The site on the CdiI immunity protein domain-containing protein from Bacillales poses a mixed chemical problem. Aromatic and aliphatic side chains lie among charged and polar groups on helices, strands and loops, so a binder must cover nonpolar surface without stranding polar atoms away from water. The binder here is a 122-residue nanobody.

Target sequence: MDHTPVLTRTAIDSLLSYLDSFQEPDREVGSFINGYLCESEEVAAFRRELNECGFLLVFDWHAWLNENEIYKDIAQNIDEQIQNADIDTLRKVMTCYVRGDRFNEGLFVSVIQNGIVAKILQRIQQLAAQWPS

Starting nanobody: DVQLVESGGGLVQPGGSLRLSCAASGFSLSDYNMGWFRQAPGKEREFIGAISSWLSRTFYAVSEKGRFTISRDNSKNTLYLQMNSLRPEDTAVYYCAATRHFARMRGGPEYWGQGTLVTVSS

In silico complex, binder last:
Amino acid sequence: MDHTPVLTRTAIDSLLSYLDSFQEPDREVGSFINGYLCESEEVAAFRRELNECGFLLVFDWHAWLNENEIYKDIAQNIDEQIQNADIDTLRKVMTCYVRGDRFNEGLFVSVIQNGIVAKILQRIQQLAAQWPS
Amino acid sequence: DVQLVESGGGLVQPGGSLRLSCAASGFSLSDYNMGWFRQAPGKEREFIGAISSWLSRTFYAVSEKGRFTISRDNSKNTLYLQMNSLRPEDTAVYYCAATRHFARMRGGPEYWGQGTLVTVSS
């Protein structure tokens, strides 16, 4: 039913351009402005690019996350799961973080600061290196 | 009756470590976003970091990343702050706080603890 946009190599390369920045331990990804946690301009640009390039999927993300609790439970080693994920899973996980942020604002900034988004990008880089050109 | 009580403060030498606790009563810790703040004498209260109720994700002030770790133990209804590599400038009264709105942690926590003093001095 839903048409899933085809990810182009150009779109993937554009998203990967954020990898070095999101790996920096001192990168400011959010700050409090008038008592409210706001994304940095770079994080906001990344969020817009995820949407514009069609990386995010249309599906019941809330139900999916509840059925795939390893991506939900901080007590589990989510890093190992990301390292072994296929591209479809990575798109679903990123979608959950972007969409879930609407219901618990600050989540997206947190997963970027925690290095989880950088690990998703690293895995995408690995998978893209295996693609035929 | 909601109450947050910090403990674990005290005197510690530079380079040392200390773990603060924040015991919550009157609500389930898992239902609230929790934060740690501190206030040094003569300074404004500053944000250290927070942990979300949903997904238990953390967010730290950049200056504190890597030295401080926030965690919680829902079975004990207790929030923790592990502080490592302590310096004299970390001397402050440390507060925990709770809110249902993670992004508004600094601007409007619903509940505050009374604070616990940490002194870092040789």

All structures and effects on binding described here come from computation, and none from experiment. Residues are numbered sequentially along each chain, not by an antibody scheme. Each trial mutates the template, meaning the best design so far, and is compared with it.

## Trial 1: S52R

Binder Ser52, in CDR2, only grazes target Asn104. With arginine in its place, the nanobody is predicted to bind far worse, and the template is unchanged. No reliable bound structure emerges, but a long, charged side chain may not fit where serine sits.

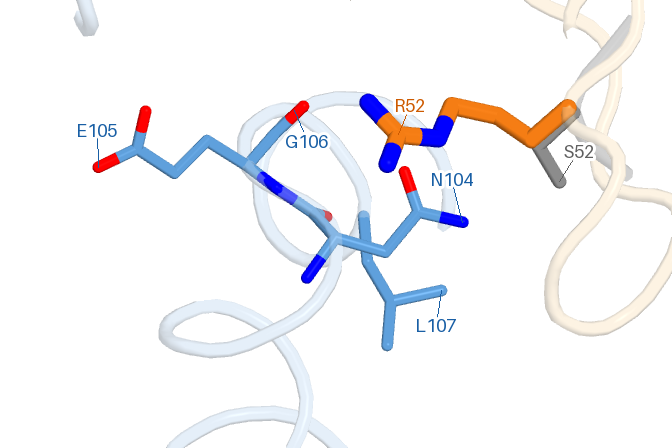
S52R overlaid on the template's pose, with the old side chain in gray, the new one in orange and target Asn104, Glu105, Gly106 and Leu107 in blue. Throughout, dashed lines are the polar contacts of just the one model drawn; the text follows the consensus of the predictions, so the two can differ.

## Trial 2: R106E

This mutation reverses the charge of binder Arg106, a CDR3 residue resting on target Phe32. Predicted binding is far worse, so the template keeps arginine. The variant cannot be placed with confidence, and the original contact does not explain the loss in this background.

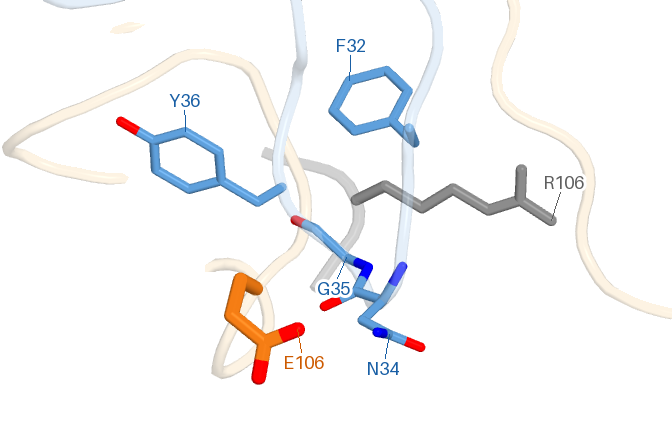
R106E overlaid on the template's pose, beside target Phe32, Asn34, Gly35 and Tyr36.

## Trial 3: R104F

Binder Arg104, also in CDR3, lies against target Tyr36. The phenylalanine variant is predicted to bind much worse and is set aside. Its pose is uncertain. Although aromatic rings can stack, a rigid ring may be unable to follow the path of the flexible arginine.

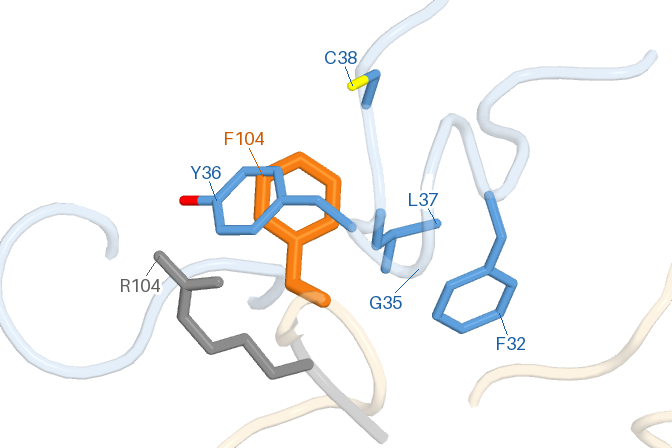
R104F superimposed on the template's pose, near target Phe32, Gly35, Tyr36 and Leu37.

## Trial 4: S53A

Alanine removes the hydroxyl of binder Ser53, a CDR2 residue in marginal contact with target Asn104. The result is predicted to bind far worse, and serine stays. No dependable pose results, and so slight a contact does not explain the loss; the hydroxyl may help shape the loop.

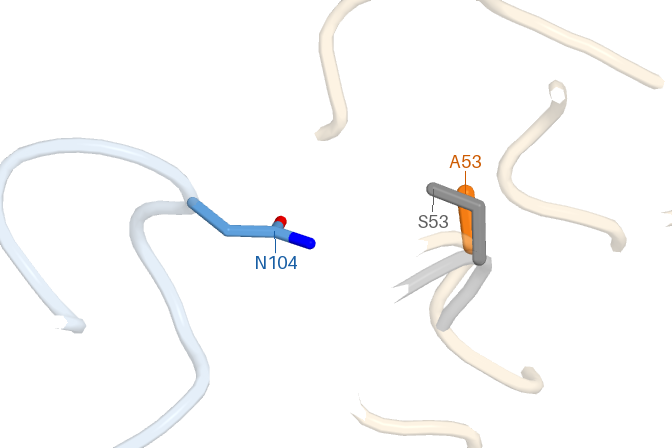
S53A overlaid on the template's pose, next to target Asn104.

## Trial 5: W54F

In CDR2, binder Trp54 contacts target Trp61, Leu65, Gly100 and Leu107. With phenylalanine here, the nanobody is predicted to bind better and becomes the template. The smaller ring keeps target Leu65 and Leu107, gives up Trp61 and Gly100, and adds Asn104. It may settle more easily into this version of the interface while still covering the leucines.

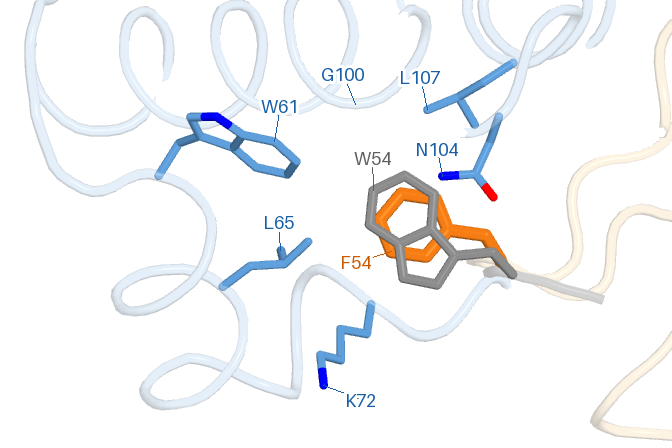
W54F among target Trp61, Leu65, Gly100, Asn104 and Leu107.

## Trial 6: F59H

Binder Phe59, in CDR2, spans target Gly30, Phe32, Leu37, Val109 and Gln113. Histidine makes predicted binding far worse and is not kept. The bound arrangement is unresolved, but a smaller, more polar ring probably suits this largely hydrophobic patch poorly.

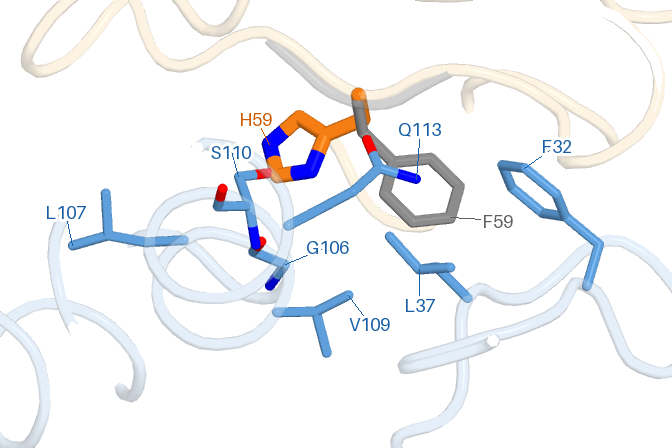
F59H laid onto the template's pose, with target Phe32, Leu37, Val109 and Gln113.

## Trial 7: S56G

Glycine deletes the side chain of binder Ser56, which touches target Ile74 from CDR2. This variant is predicted to bind much worse, so serine remains. With no trustworthy pose, the cause can only be inferred: glycine may both lose the contact and loosen the loop.

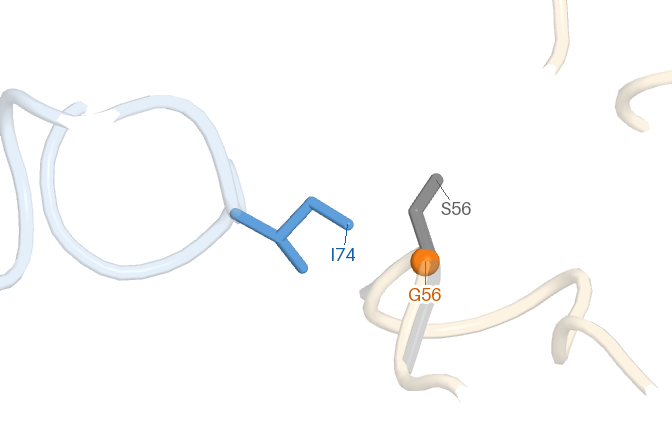
S56G overlaid on the template's pose, beside target Ile74.

## Trial 8: L55V

Binder Leu55, in CDR2, sits against target Lys72, Tyr97 and Leu107. Shortening it to valine gives a nanobody that is predicted to bind far worse and is dropped. Its placement is uncertain. Valine is still hydrophobic, but it branches next to the backbone and may lack the shape to fill the same space.

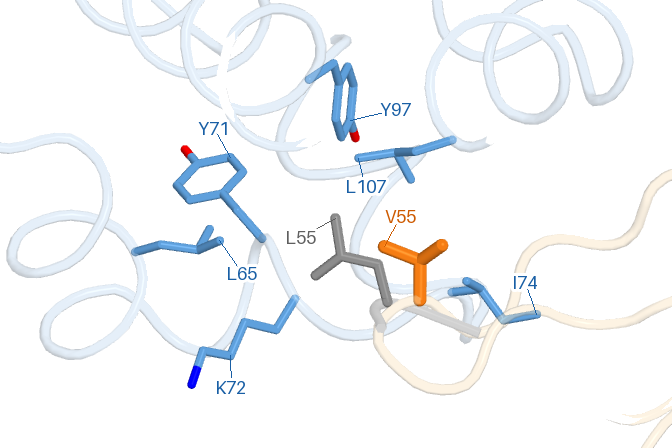
L55V superimposed on the template's pose, among target Leu65, Lys72, Tyr97 and Leu107.

## Trial 9: L55Y

Tyrosine now replaces the same binder leucine, presenting a larger side chain to target Lys72, Tyr97 and Leu107. Binding is again predicted to be far worse, and leucine is retained. No credible complex is obtained; the flat ring may be too bulky, or its hydroxyl costly to bury.

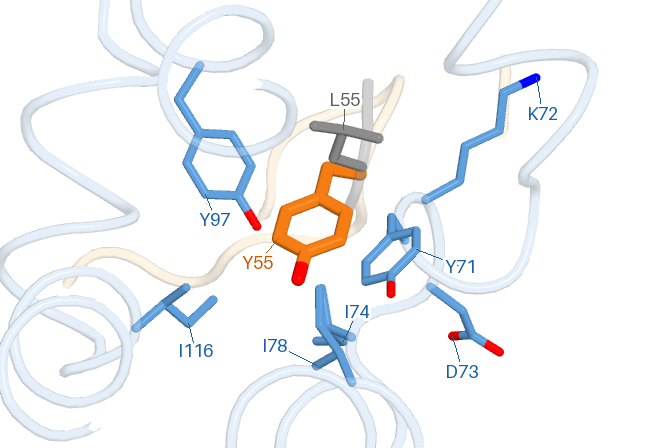
L55Y overlaid on the template's pose, near target Tyr71, Lys72, Ile74 and Tyr97.

## Trial 10: A103W

Binder Ala103, in CDR3, touches target Tyr36 and Glu105, while its backbone hydrogen-bonds to the backbones of target Leu37 and Glu105. The tryptophan variant is predicted to bind far worse, leaving the template as it is. It has no well-defined pose. Backbone pairing requires a close approach, which a bulky indole probably prevents.

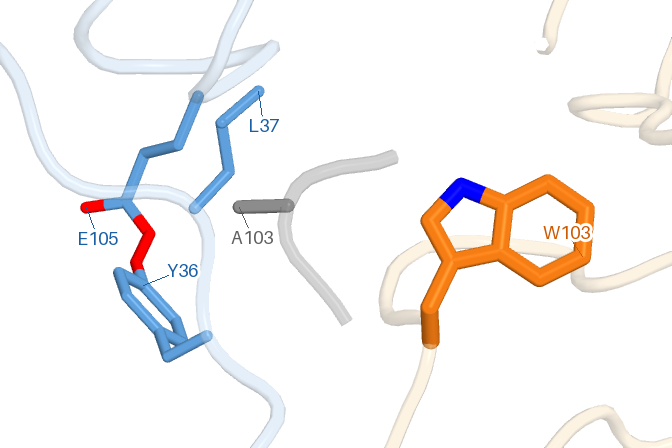
A103W laid onto the template's pose, with target Tyr36, Leu37 and Glu105.

## Trial 11: R104S

Here binder Arg104, the neighbor of target Tyr36, becomes a small, polar serine. Much worse binding is predicted, and arginine stays. The pose is unreliable, but serine is probably too short to cover the ring. Together with R104F, this suggests a need for arginine's reach, its positive charge, or both.

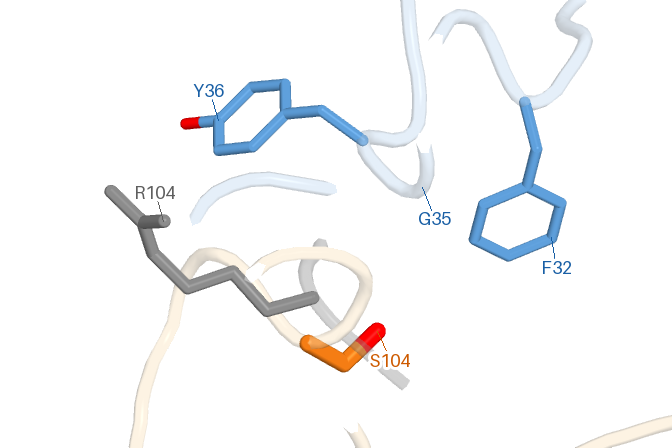
R104S overlaid on the template's pose, beside target Phe32, Gly35 and Tyr36.

## Trial 12: F59S

Serine removes the ring that binder Phe59 lays across target Gly30, Phe32, Leu37, Val109 and Gln113. The nanobody is predicted to bind far worse, so the mutation is discarded. Its contacts cannot be assigned with confidence. As with histidine, the likely cost is the loss of a broad nonpolar face.

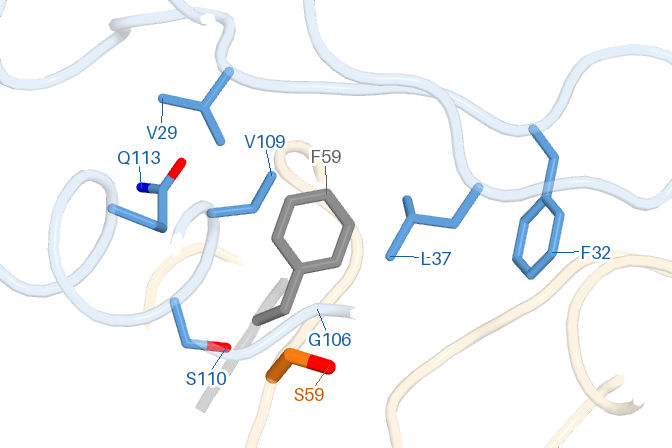
F59S with target Phe32, Leu37, Val109, Ser110 and Gln113.

## Trial 13: T58K

Binder Thr58, in CDR2, makes backbone and side-chain hydrogen bonds with target Asn114. With lysine, predicted binding is far worse, and the template keeps threonine. No convincing pose is found. Lysine may disturb the local polar geometry, or support an extended backbone less well than threonine does.

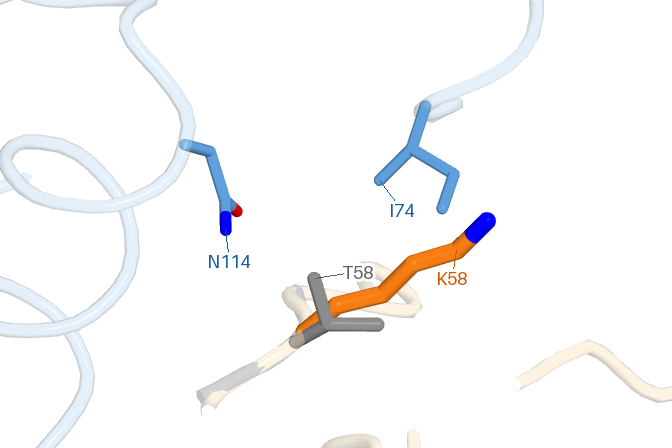
T58K superimposed on the template's pose, with target Ile74 and Asn114.

## Trial 14: R106E

Glutamate again replaces binder Arg106, which still contacts target Phe32, but the template now carries W54F. This time the variant is predicted to bind better, and it becomes the template. Binder Glu106 keeps the contact with target Phe32, and neighboring binder Met105 now meets that ring too, suggesting a favorable adjustment of CDR3. Only W54F separates this trial from trial 2, so the effect appears to depend on the background. The contacts do not reveal how the positions are coupled.

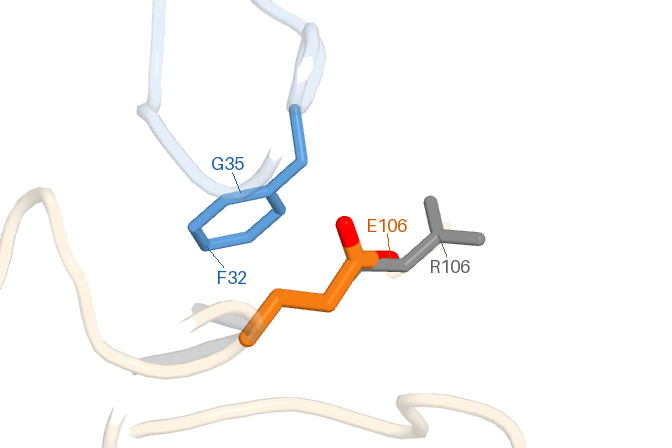
R106E beside target Phe32 and Gly35.

## Trial 15: L55I

Binder Leu55, now touching target Leu65 as well as Lys72, Tyr97 and Leu107, is exchanged for its isomer. Isoleucine is predicted to bind far worse and is not carried forward. The pose is again uncertain. Since size and hydrophobicity barely change, this result and those for valine and tyrosine point to a need for leucine's particular shape.

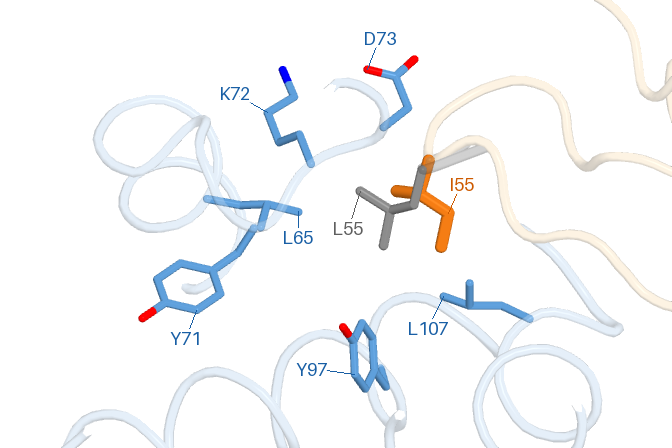
L55I overlaid on the template's pose, among target Leu65, Lys72, Tyr97 and Leu107.

## Trial 16: R57Y

Binder Arg57, in CDR2, lies along the hydrophobic target residues Leu107, Val111 and Ile116. The tyrosine variant is predicted to bind better and takes over as the template. Binder Tyr57 contacts target Gly106, Leu107 and Ser110 and hydrogen-bonds to the backbone of target Asn104. Elsewhere, binder Leu55 loses target Tyr97, and binder Thr58 loses its hydrogen bonds to target Asn114. A ring that covers nonpolar surface while satisfying a backbone polar group plausibly outweighs those losses.

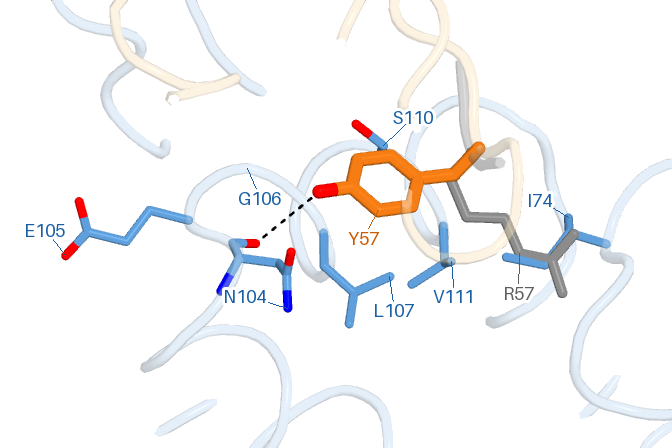
R57Y with target Asn104, Gly106, Leu107, Ser110 and Val111.

## Trial 17: F54W

This mutation restores tryptophan at binder position 54, where phenylalanine touches target Leu65, Asn104 and Leu107. Predicted binding is about the same, and the template keeps phenylalanine. Tryptophan preserves those contacts and adds target Gly100. Binder Tyr57 gains packing against target Ile74 and Asn104, and binder Thr58 gains a backbone hydrogen bond to target Ser110, but binder Ala103 loses its backbone bond to target Glu105. These changes may cancel, and the advantage of phenylalanine in trial 5 seems to depend on its surroundings.

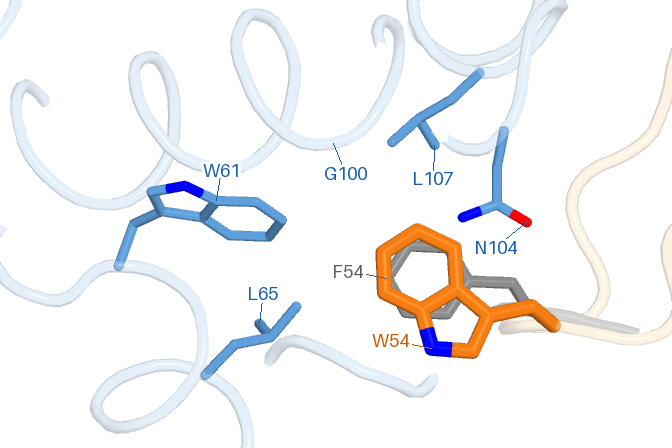
F54W among target Trp61, Leu65, Gly100, Asn104 and Leu107.

## What the predictions favor

The best design of the series carries W54F+R57Y+R106E and is predicted to bind far better than the starting nanobody, with a confidently modelled interface.

Final nanobody: DVQLVESGGGLVQPGGSLRLSCAASGFSLSDYNMGWFRQAPGKEREFIGAISSFLSYTFYAVSEKGRFTISRDNSKNTLYLQMNSLRPEDTAVYYCAATRHFARMEGGPEYWGQGTLVTVSS

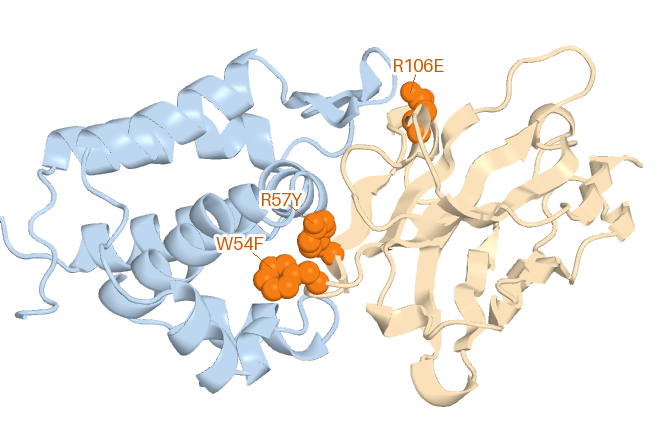
The whole final complex, with the target in pale blue, the binder in pale orange and the side chains that differ from the start as orange spheres.

In CDR2, the predictions favor closely fitted hydrophobic side chains. Binder position 54 takes an aromatic ring against target Leu65 and Leu107, with phenylalanine and tryptophan comparable in the final background. Binder Leu55 meets the same leucines and pairs its backbone with that of target Ile74. Binder Tyr57 combines ring packing with a hydrogen bond to the target backbone, and binder Phe59 covers the patch around target Phe32, Leu37 and Val109.

In CDR3, they favor a close backbone approach, with a small binder Ala103 bonded to target Leu37 and Glu105, and binder Gly107 bonded to target Gly35. Binder Arg104 is preferred against target Tyr36. Binder Met105 and Glu106 join framework Phe47 around target Phe32, although the glutamate is favored only when introduced after W54F.

The changes to avoid, on these predictions, are bulk at binder positions 52 and 103, polar replacements for Phe59, valine, isoleucine or tyrosine for Leu55, and phenylalanine or serine for Arg104. Trimming binder Ser53 or Ser56, or replacing Thr58 with lysine, is also disfavored, so a residue with little visible contact should not be assumed free to change.